Interviewer: The binder covers a largely helical surface, with adjoining loops and strands, on a PIN domain-containing protein from Campylobacterota.

The target sequence is: MVIDTDTMSYYLRGVESVKEHFIKHQNELASTTINYAEIIYGLTKRDNKKYLPKVEMIFENIKIYDFDKKSATVFATLKVEMQTKGIIVADMDLMIASIAIANGEKIISNNIKHFSKIEKLDVESWVRNV

The starting nanobody is: QVQLVESGGGLVQAGGTLKLSCAASGSISSLSSLAWYRQAPGKQRELVASILINGDTYYADSVKGRFTISKDNAENTLYLRMNSLKPEDTAVYYCKAYWRRGDSKAEYWGQGTQVTVSS

This is the structural model for those sequences.
């Protein structure tokens, strides 16, 4: 399962429901280099380098997918499909979705509204409704 | 390569306490996670508790508040302290080690130790 940037951020902040799921599913976790870039960007922008060791520990201990040629092919197909349907999804989200689809992974994200527009993608949230 | 050997199982009356140990043949300090699983007769193996490299722990709802997972990196040993044991806790308990670095991964299992809780 691919952990989206928002869910990873909830884990880093210690949100209990996310932490429980993250630890329970540790051996099945993945992320992407796109998500890594978003997290590092956020830390750099906020001058929050104190979190960098924790981020590196997490990313060293899970599967990390690159945006490779297979994922890029899926991305191109998805982008045309979304445009044909008049559906707007940010390119970064489409790249993450394409990586997940290309590798047979579901996405764990609280951004269900955007990812649910992508027909071939299985999406789940670990954040409780409160 | 890591070999895992569980010990500390046995027969105990309901309400009793047991402490399981899992001795590793190598260092556990760099492992991504360590866990206890259990399998009752005719049931699927289930996760009981896990501990990550950063010290974060997880407990199944059925054991939360009664069981405690811990590790000793110096002794290369994983522990499960089981309090307030119930007949439903009767199972073979397995130690699991998991390691991942980039694309490399490994998973190691012990042979299990029997826990029997009599009513």

What holds them together?

Designer: Numbering sequentially along each chain, the binder's CDR2 lies against target K19, I23 and M57, while CDR1 and CDR3 reach target N27 and N61, and CDR3 also meets K63. All structures and binding effects here are computed, and only experiments could confirm them. Each round is compared with the parent sequence, the best design so far.

Interviewer: Tag the predicted binding of L52P with R101Y: better, worse or tie?

Designer: Worse. In CDR2, L52 rests against target I23 and Q26, while R101 in CDR3 grazes target E60. The variant cannot be placed reliably. Proline may distort the loop, but either substitution could be responsible.

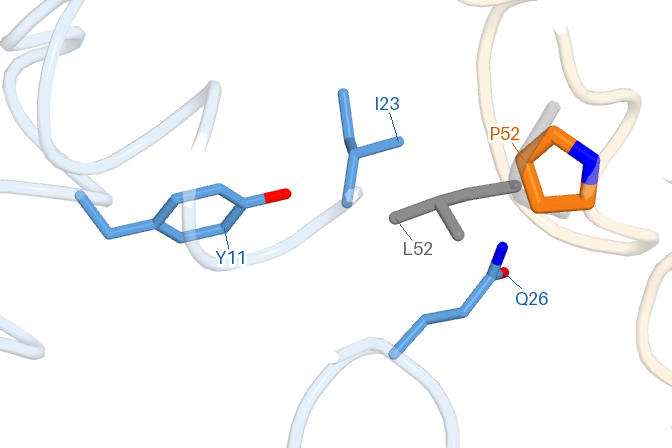
L52P near target Y11, I23 and Q26, with the old side chain gray, the new one orange and target residues blue. Only one of the repeated predictions is pictured each time, with dashes for its possible hydrogen bonds; the description keeps to bonds found in a majority of the models.

Interviewer: Would D56E with K96V be a predicted gain or loss?

Designer: A loss. D56 in CDR2 hydrogen-bonds to target Y11 and touches K19 and I23; K96 in CDR3 only brushes target N27. No dependable complex emerges. Glutamate keeps the charge but may reach too far, though its effect is not isolated.

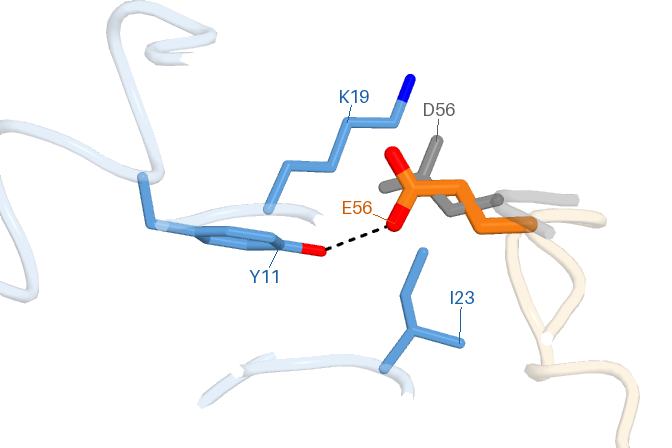
D56E beside target Y11, K19 and I23.

Interviewer: What outcome would you anticipate from Y98L with D103M?

Designer: A predicted decline, with an uncertain binding position. These CDR3 substitutions remove both a ring lying against target N27 and the charge that forms a salt bridge with target K63. Either could matter.

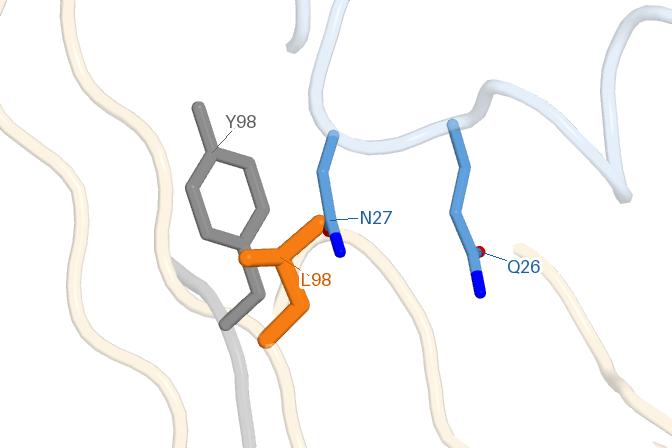
Y98L beside target Q26 and N27.

Interviewer: Verdict on R100N with D103Q?

Designer: Detrimental, as modelled. R100 in CDR3 stretches along target N61, I62 and K63, and D103 pairs with that lysine. Neutral amides plausibly lack the reach and charge needed, but the new contacts are uncertain.

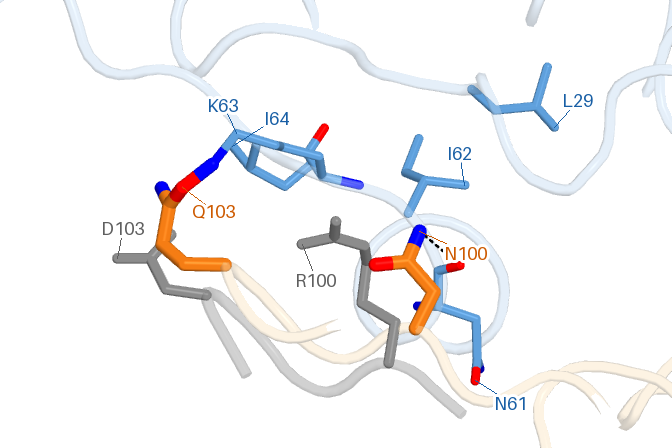
R100N and D103Q near target N61, I62 and K63.

Interviewer: How would you tag Y98N alone?

Designer: Worse in the prediction, which finds no convincing placement. A small amide probably cannot replace the broad face that tyrosine presents to target N27.

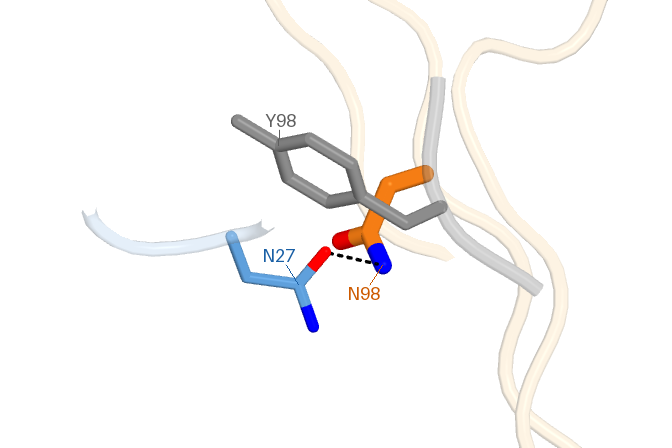
Y98N beside target N27.

Interviewer: Is L31F with Y98F a gain or a loss?

Designer: A predicted gain, and both enter the parent sequence. F98 keeps the contact with target N27, so the hydroxyl appears dispensable. Position 31 in CDR1 has no consistent target contact before or after. The contacts do not explain the gain or say which substitution earns it.

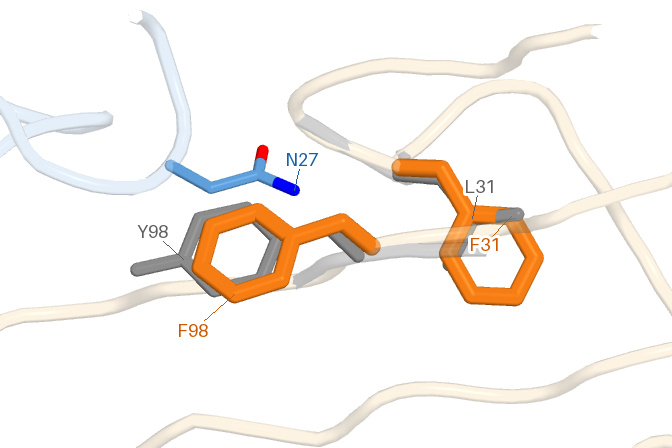
Y98F and L31F, with target N27.

Interviewer: What would you expect from R100P?

Designer: A large predicted decline, with no trustworthy arrangement of the chains. Proline gives up arginine's reach across target N61, I62 and K63, and may also bend CDR3 unfavorably.

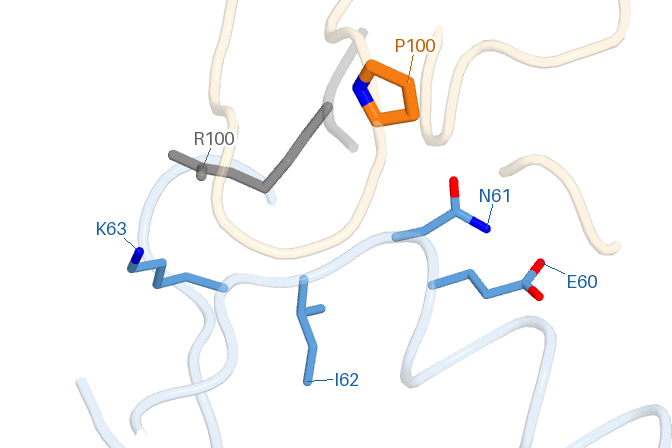
R100P near target E60, N61, I62 and K63.

Interviewer: Your verdict on S32P with R101I?

Designer: Strongly detrimental in the model. In this parent sequence, S32 in CDR1 and R101 both hydrogen-bond to target N61. Neither replacement side chain can do that, and proline restricts the backbone. The placement becomes unreliable, and the blame cannot be divided.

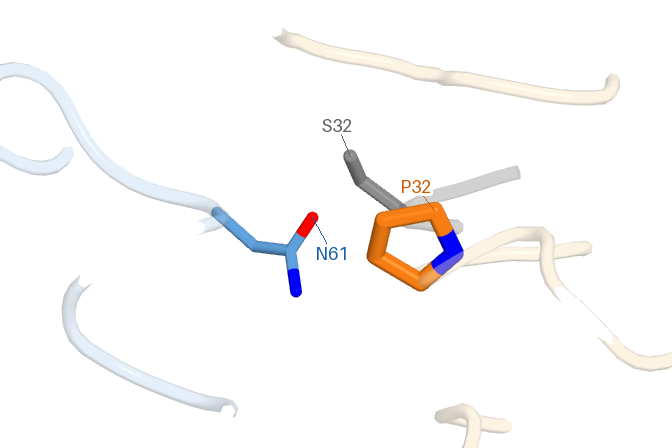
S32P beside target N61.

Interviewer: Better, worse or tie for L52M?

Designer: Worse, by prediction. Methionine keeps target I23 but exchanges Q26 for F22, while binder S33 moves its hydrogen bond from target N27 to Q26. Branched leucine may seat the loop better than a flexible chain does.

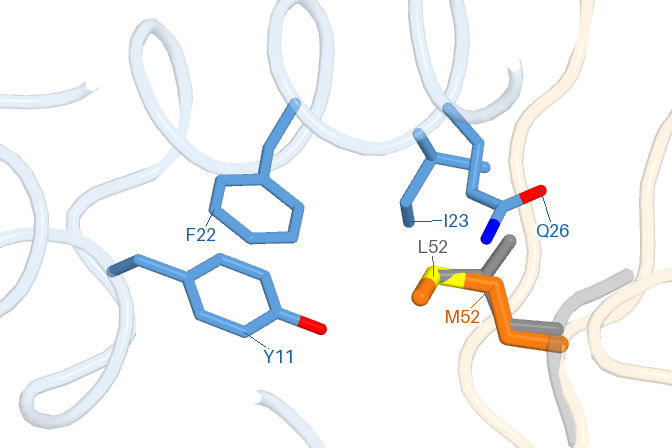
L52M among target F22, I23 and Q26.

Interviewer: Would D56Y gain or lose?

Designer: A large predicted loss. Aspartate here hydrogen-bonds to target Y11, touches I23 and forms a salt bridge with K19. Tyrosine removes the charge and adds bulk, and no credible complex results. This suggests the site suits a short acid.

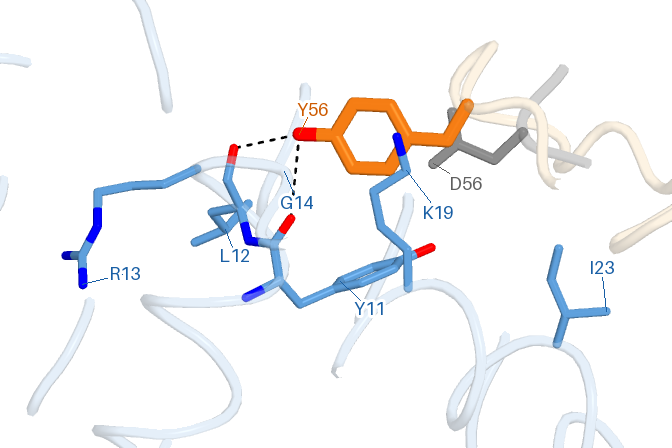
D56Y near target Y11, K19 and I23.

Interviewer: What do you anticipate for R101K?

Designer: Essentially no change in predicted binding, so the parent sequence keeps arginine. Lysine drops the hydrogen bond to target N61 and only skims E60. That bond seems expendable, at least with the positive charge retained.

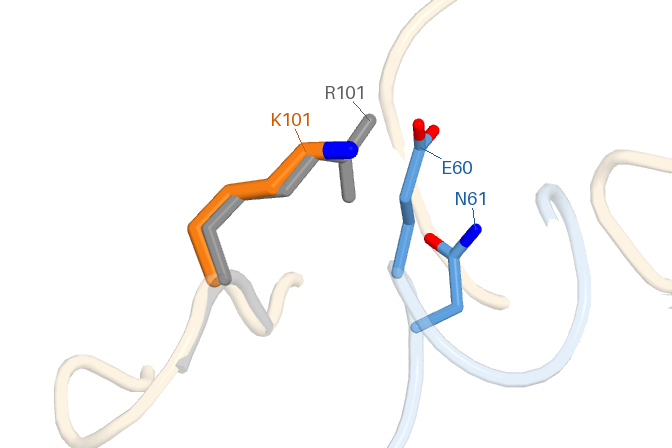
R101K near target E60 and N61.

Interviewer: Verdict on I53R?

Designer: Beneficial in the prediction, and carried forward. This CDR2 position trades nonpolar contact with target M57 for a salt bridge to E60. Binder R101 also pairs with E60, so charge complementarity plausibly helps in this setting.

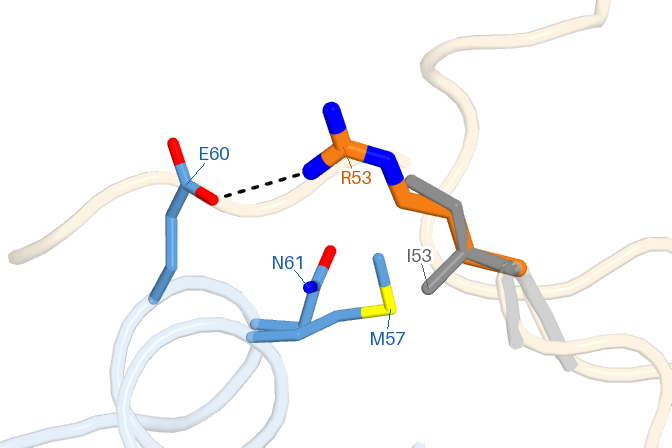
I53R near target M57, E60 and N61.

Interviewer: Which tag fits S32F with N54Q?

Designer: Better, as computed, and both are kept. S32 meets only target N61; phenylalanine gives up that hydrogen bond but spreads across F22, Q26, L29, N61 and I62. In CDR2, N54 is scarcely in contact, whereas the longer glutamine hydrogen-bonds to target Y11 and lies against K54, M57 and I58. Binder T57 also gains a backbone hydrogen bond to target K19, though L52 and D56 shed some contact. Filling more of the surface probably helps, but the credit belongs to the pair.

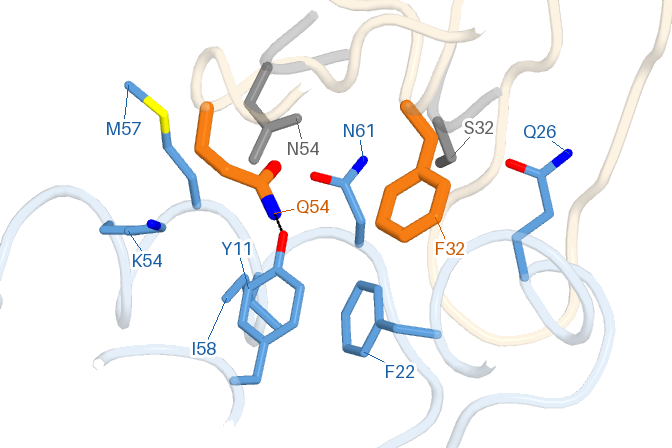
S32F and N54Q among target Y11, F22, Q26, K54, M57 and N61.

Interviewer: Is E107T a gain or a loss?

Designer: A predicted loss. This CDR3 glutamate has no lasting target contact, and threonine merely brushes target N27, so the contacts leave the result unexplained.

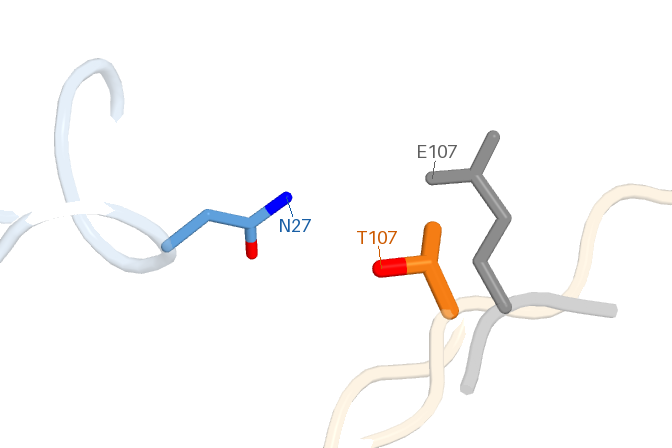
E107T near target N27.

Interviewer: What outcome do you expect for F32W with R53K?

Designer: A decline in modelled binding. Tryptophan hydrogen-bonds to the backbone of target Q26 and reaches I58, but leaves L29. Lysine rests on target M57, without arginine's bonds to E60 and N61. Binder T57, F98 and R100 also lose contacts, while S33 and S50 gain some. The larger ring may shift the fit, though neither substitution is isolated.

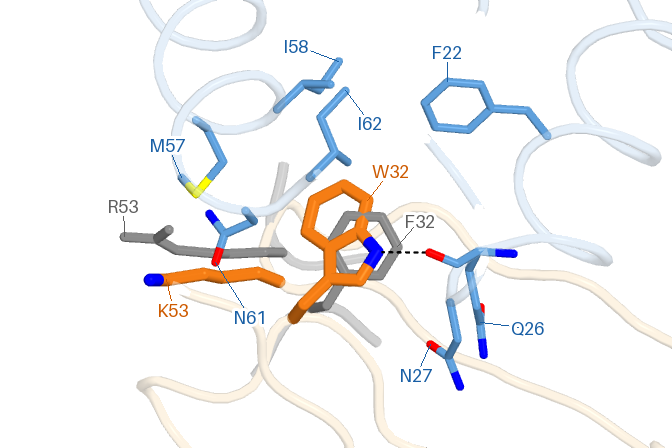
F32W and R53K among target F22, Q26, M57, I58, N61 and I62.

Interviewer: And the verdict on R53I?

Designer: Beneficial, as predicted, so isoleucine returns to the parent sequence. It gives up the bonds to target E60 and N61 and rejoins M57. Binder L47 gains target I23, and L52 gains Y11 and K19, although F32 leaves target F22 and D56 loses its bond to Y11. Arginine wins alongside the binder's S32 and N54, isoleucine alongside F32 and Q54, so the preference appears to depend on the neighbors.

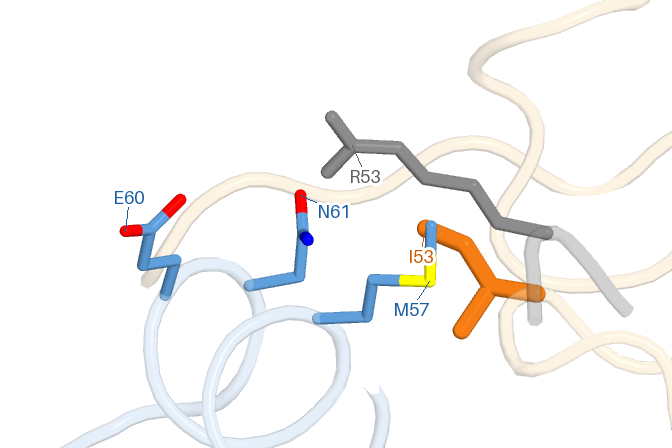
R53I near target M57, E60 and N61.

Interviewer: How do you tag Q54N with K105E?

Designer: Far worse in the prediction. Asparagine touches target M57 but loses Y11 and K54. K105 in CDR3 lies against target N27 and hydrogen-bonds to its backbone, whereas glutamate, which cannot donate that bond, makes no stable contact. Binder L47 and L52 shift too. Shorter reach, reversed charge or both could be at fault.

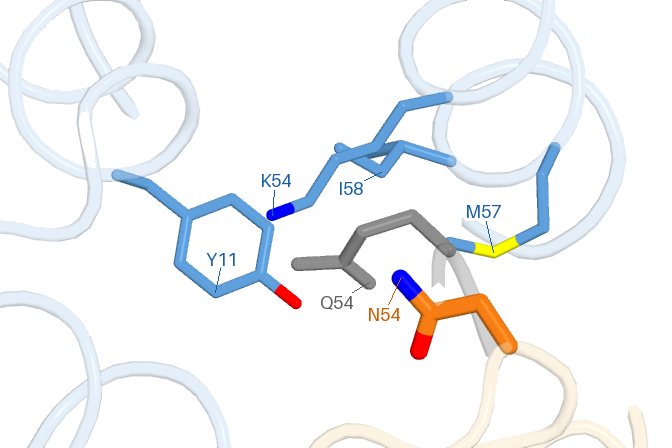
Q54N near target Y11, K54, M57 and I58.

Interviewer: Gain or loss for F98L?

Designer: A large predicted loss. Leucine still touches target Q26 and N27, as phenylalanine does, so local contacts alone do not explain it. Farther away, binder L47 loses target I23, and L52 trades Y11 and K19 for F22. The flat ring may help orient the whole binder.

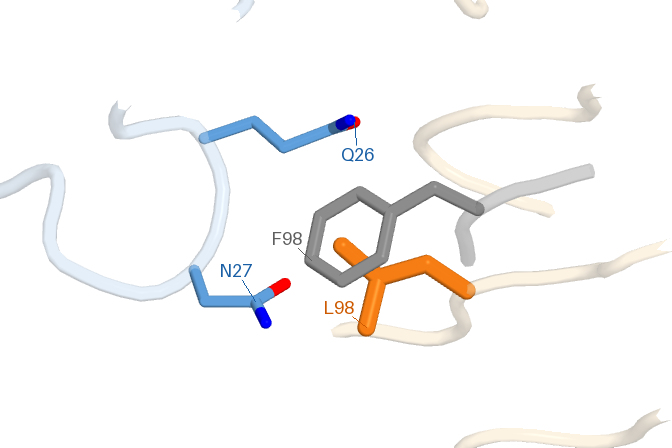
F98L beside target Q26 and N27.

Interviewer: Which design comes out best overall?

Designer: The one carrying L31F, S32F, N54Q and Y98F. Its predicted binding is far better than the start's, with a confidently modelled interface.

Its sequence is: QVQLVESGGGLVQAGGTLKLSCAASGSISSFFSLAWYRQAPGKQRELVASILIQGDTYYADSVKGRFTISKDNAENTLYLRMNSLKPEDTAVYYCKAFWRRGDSKAEYWGQGTQVTVSS

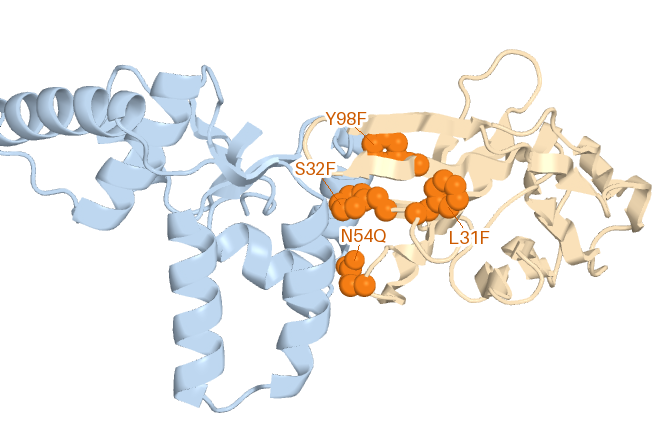
The final complex, with the target pale blue, the binder pale orange and side chains that differ from the start as orange spheres.

Interviewer: So what does this target want from a binder?

Designer: The predictions favor phenylalanine at binder position 32, against target Q26, L29, N61 and I62, and an aromatic ring at 98, against target Q26 and N27. In CDR2 they favor leucine at 52 against target Y11, K19 and I23, glutamine at 54 reaching target Y11, and a short acid at 56 pairing with target K19. With those neighbors, position 53 prefers isoleucine against target M57.

CDR3 supplies polar contacts: R100 bonds to the target backbone at Q26, L29 and N61, D103 pairs with target K63, and K105 bonds to the backbone of target N27. Position 101 tolerates lysine in the setting where it is tried.

The clearest things to avoid are proline at 100, tyrosine at 56 and a nonaromatic residue at 98, followed by methionine at 52 and threonine at 107. The preferences at 32, 54, 103 and 105 rest on paired substitutions, so they are less certain.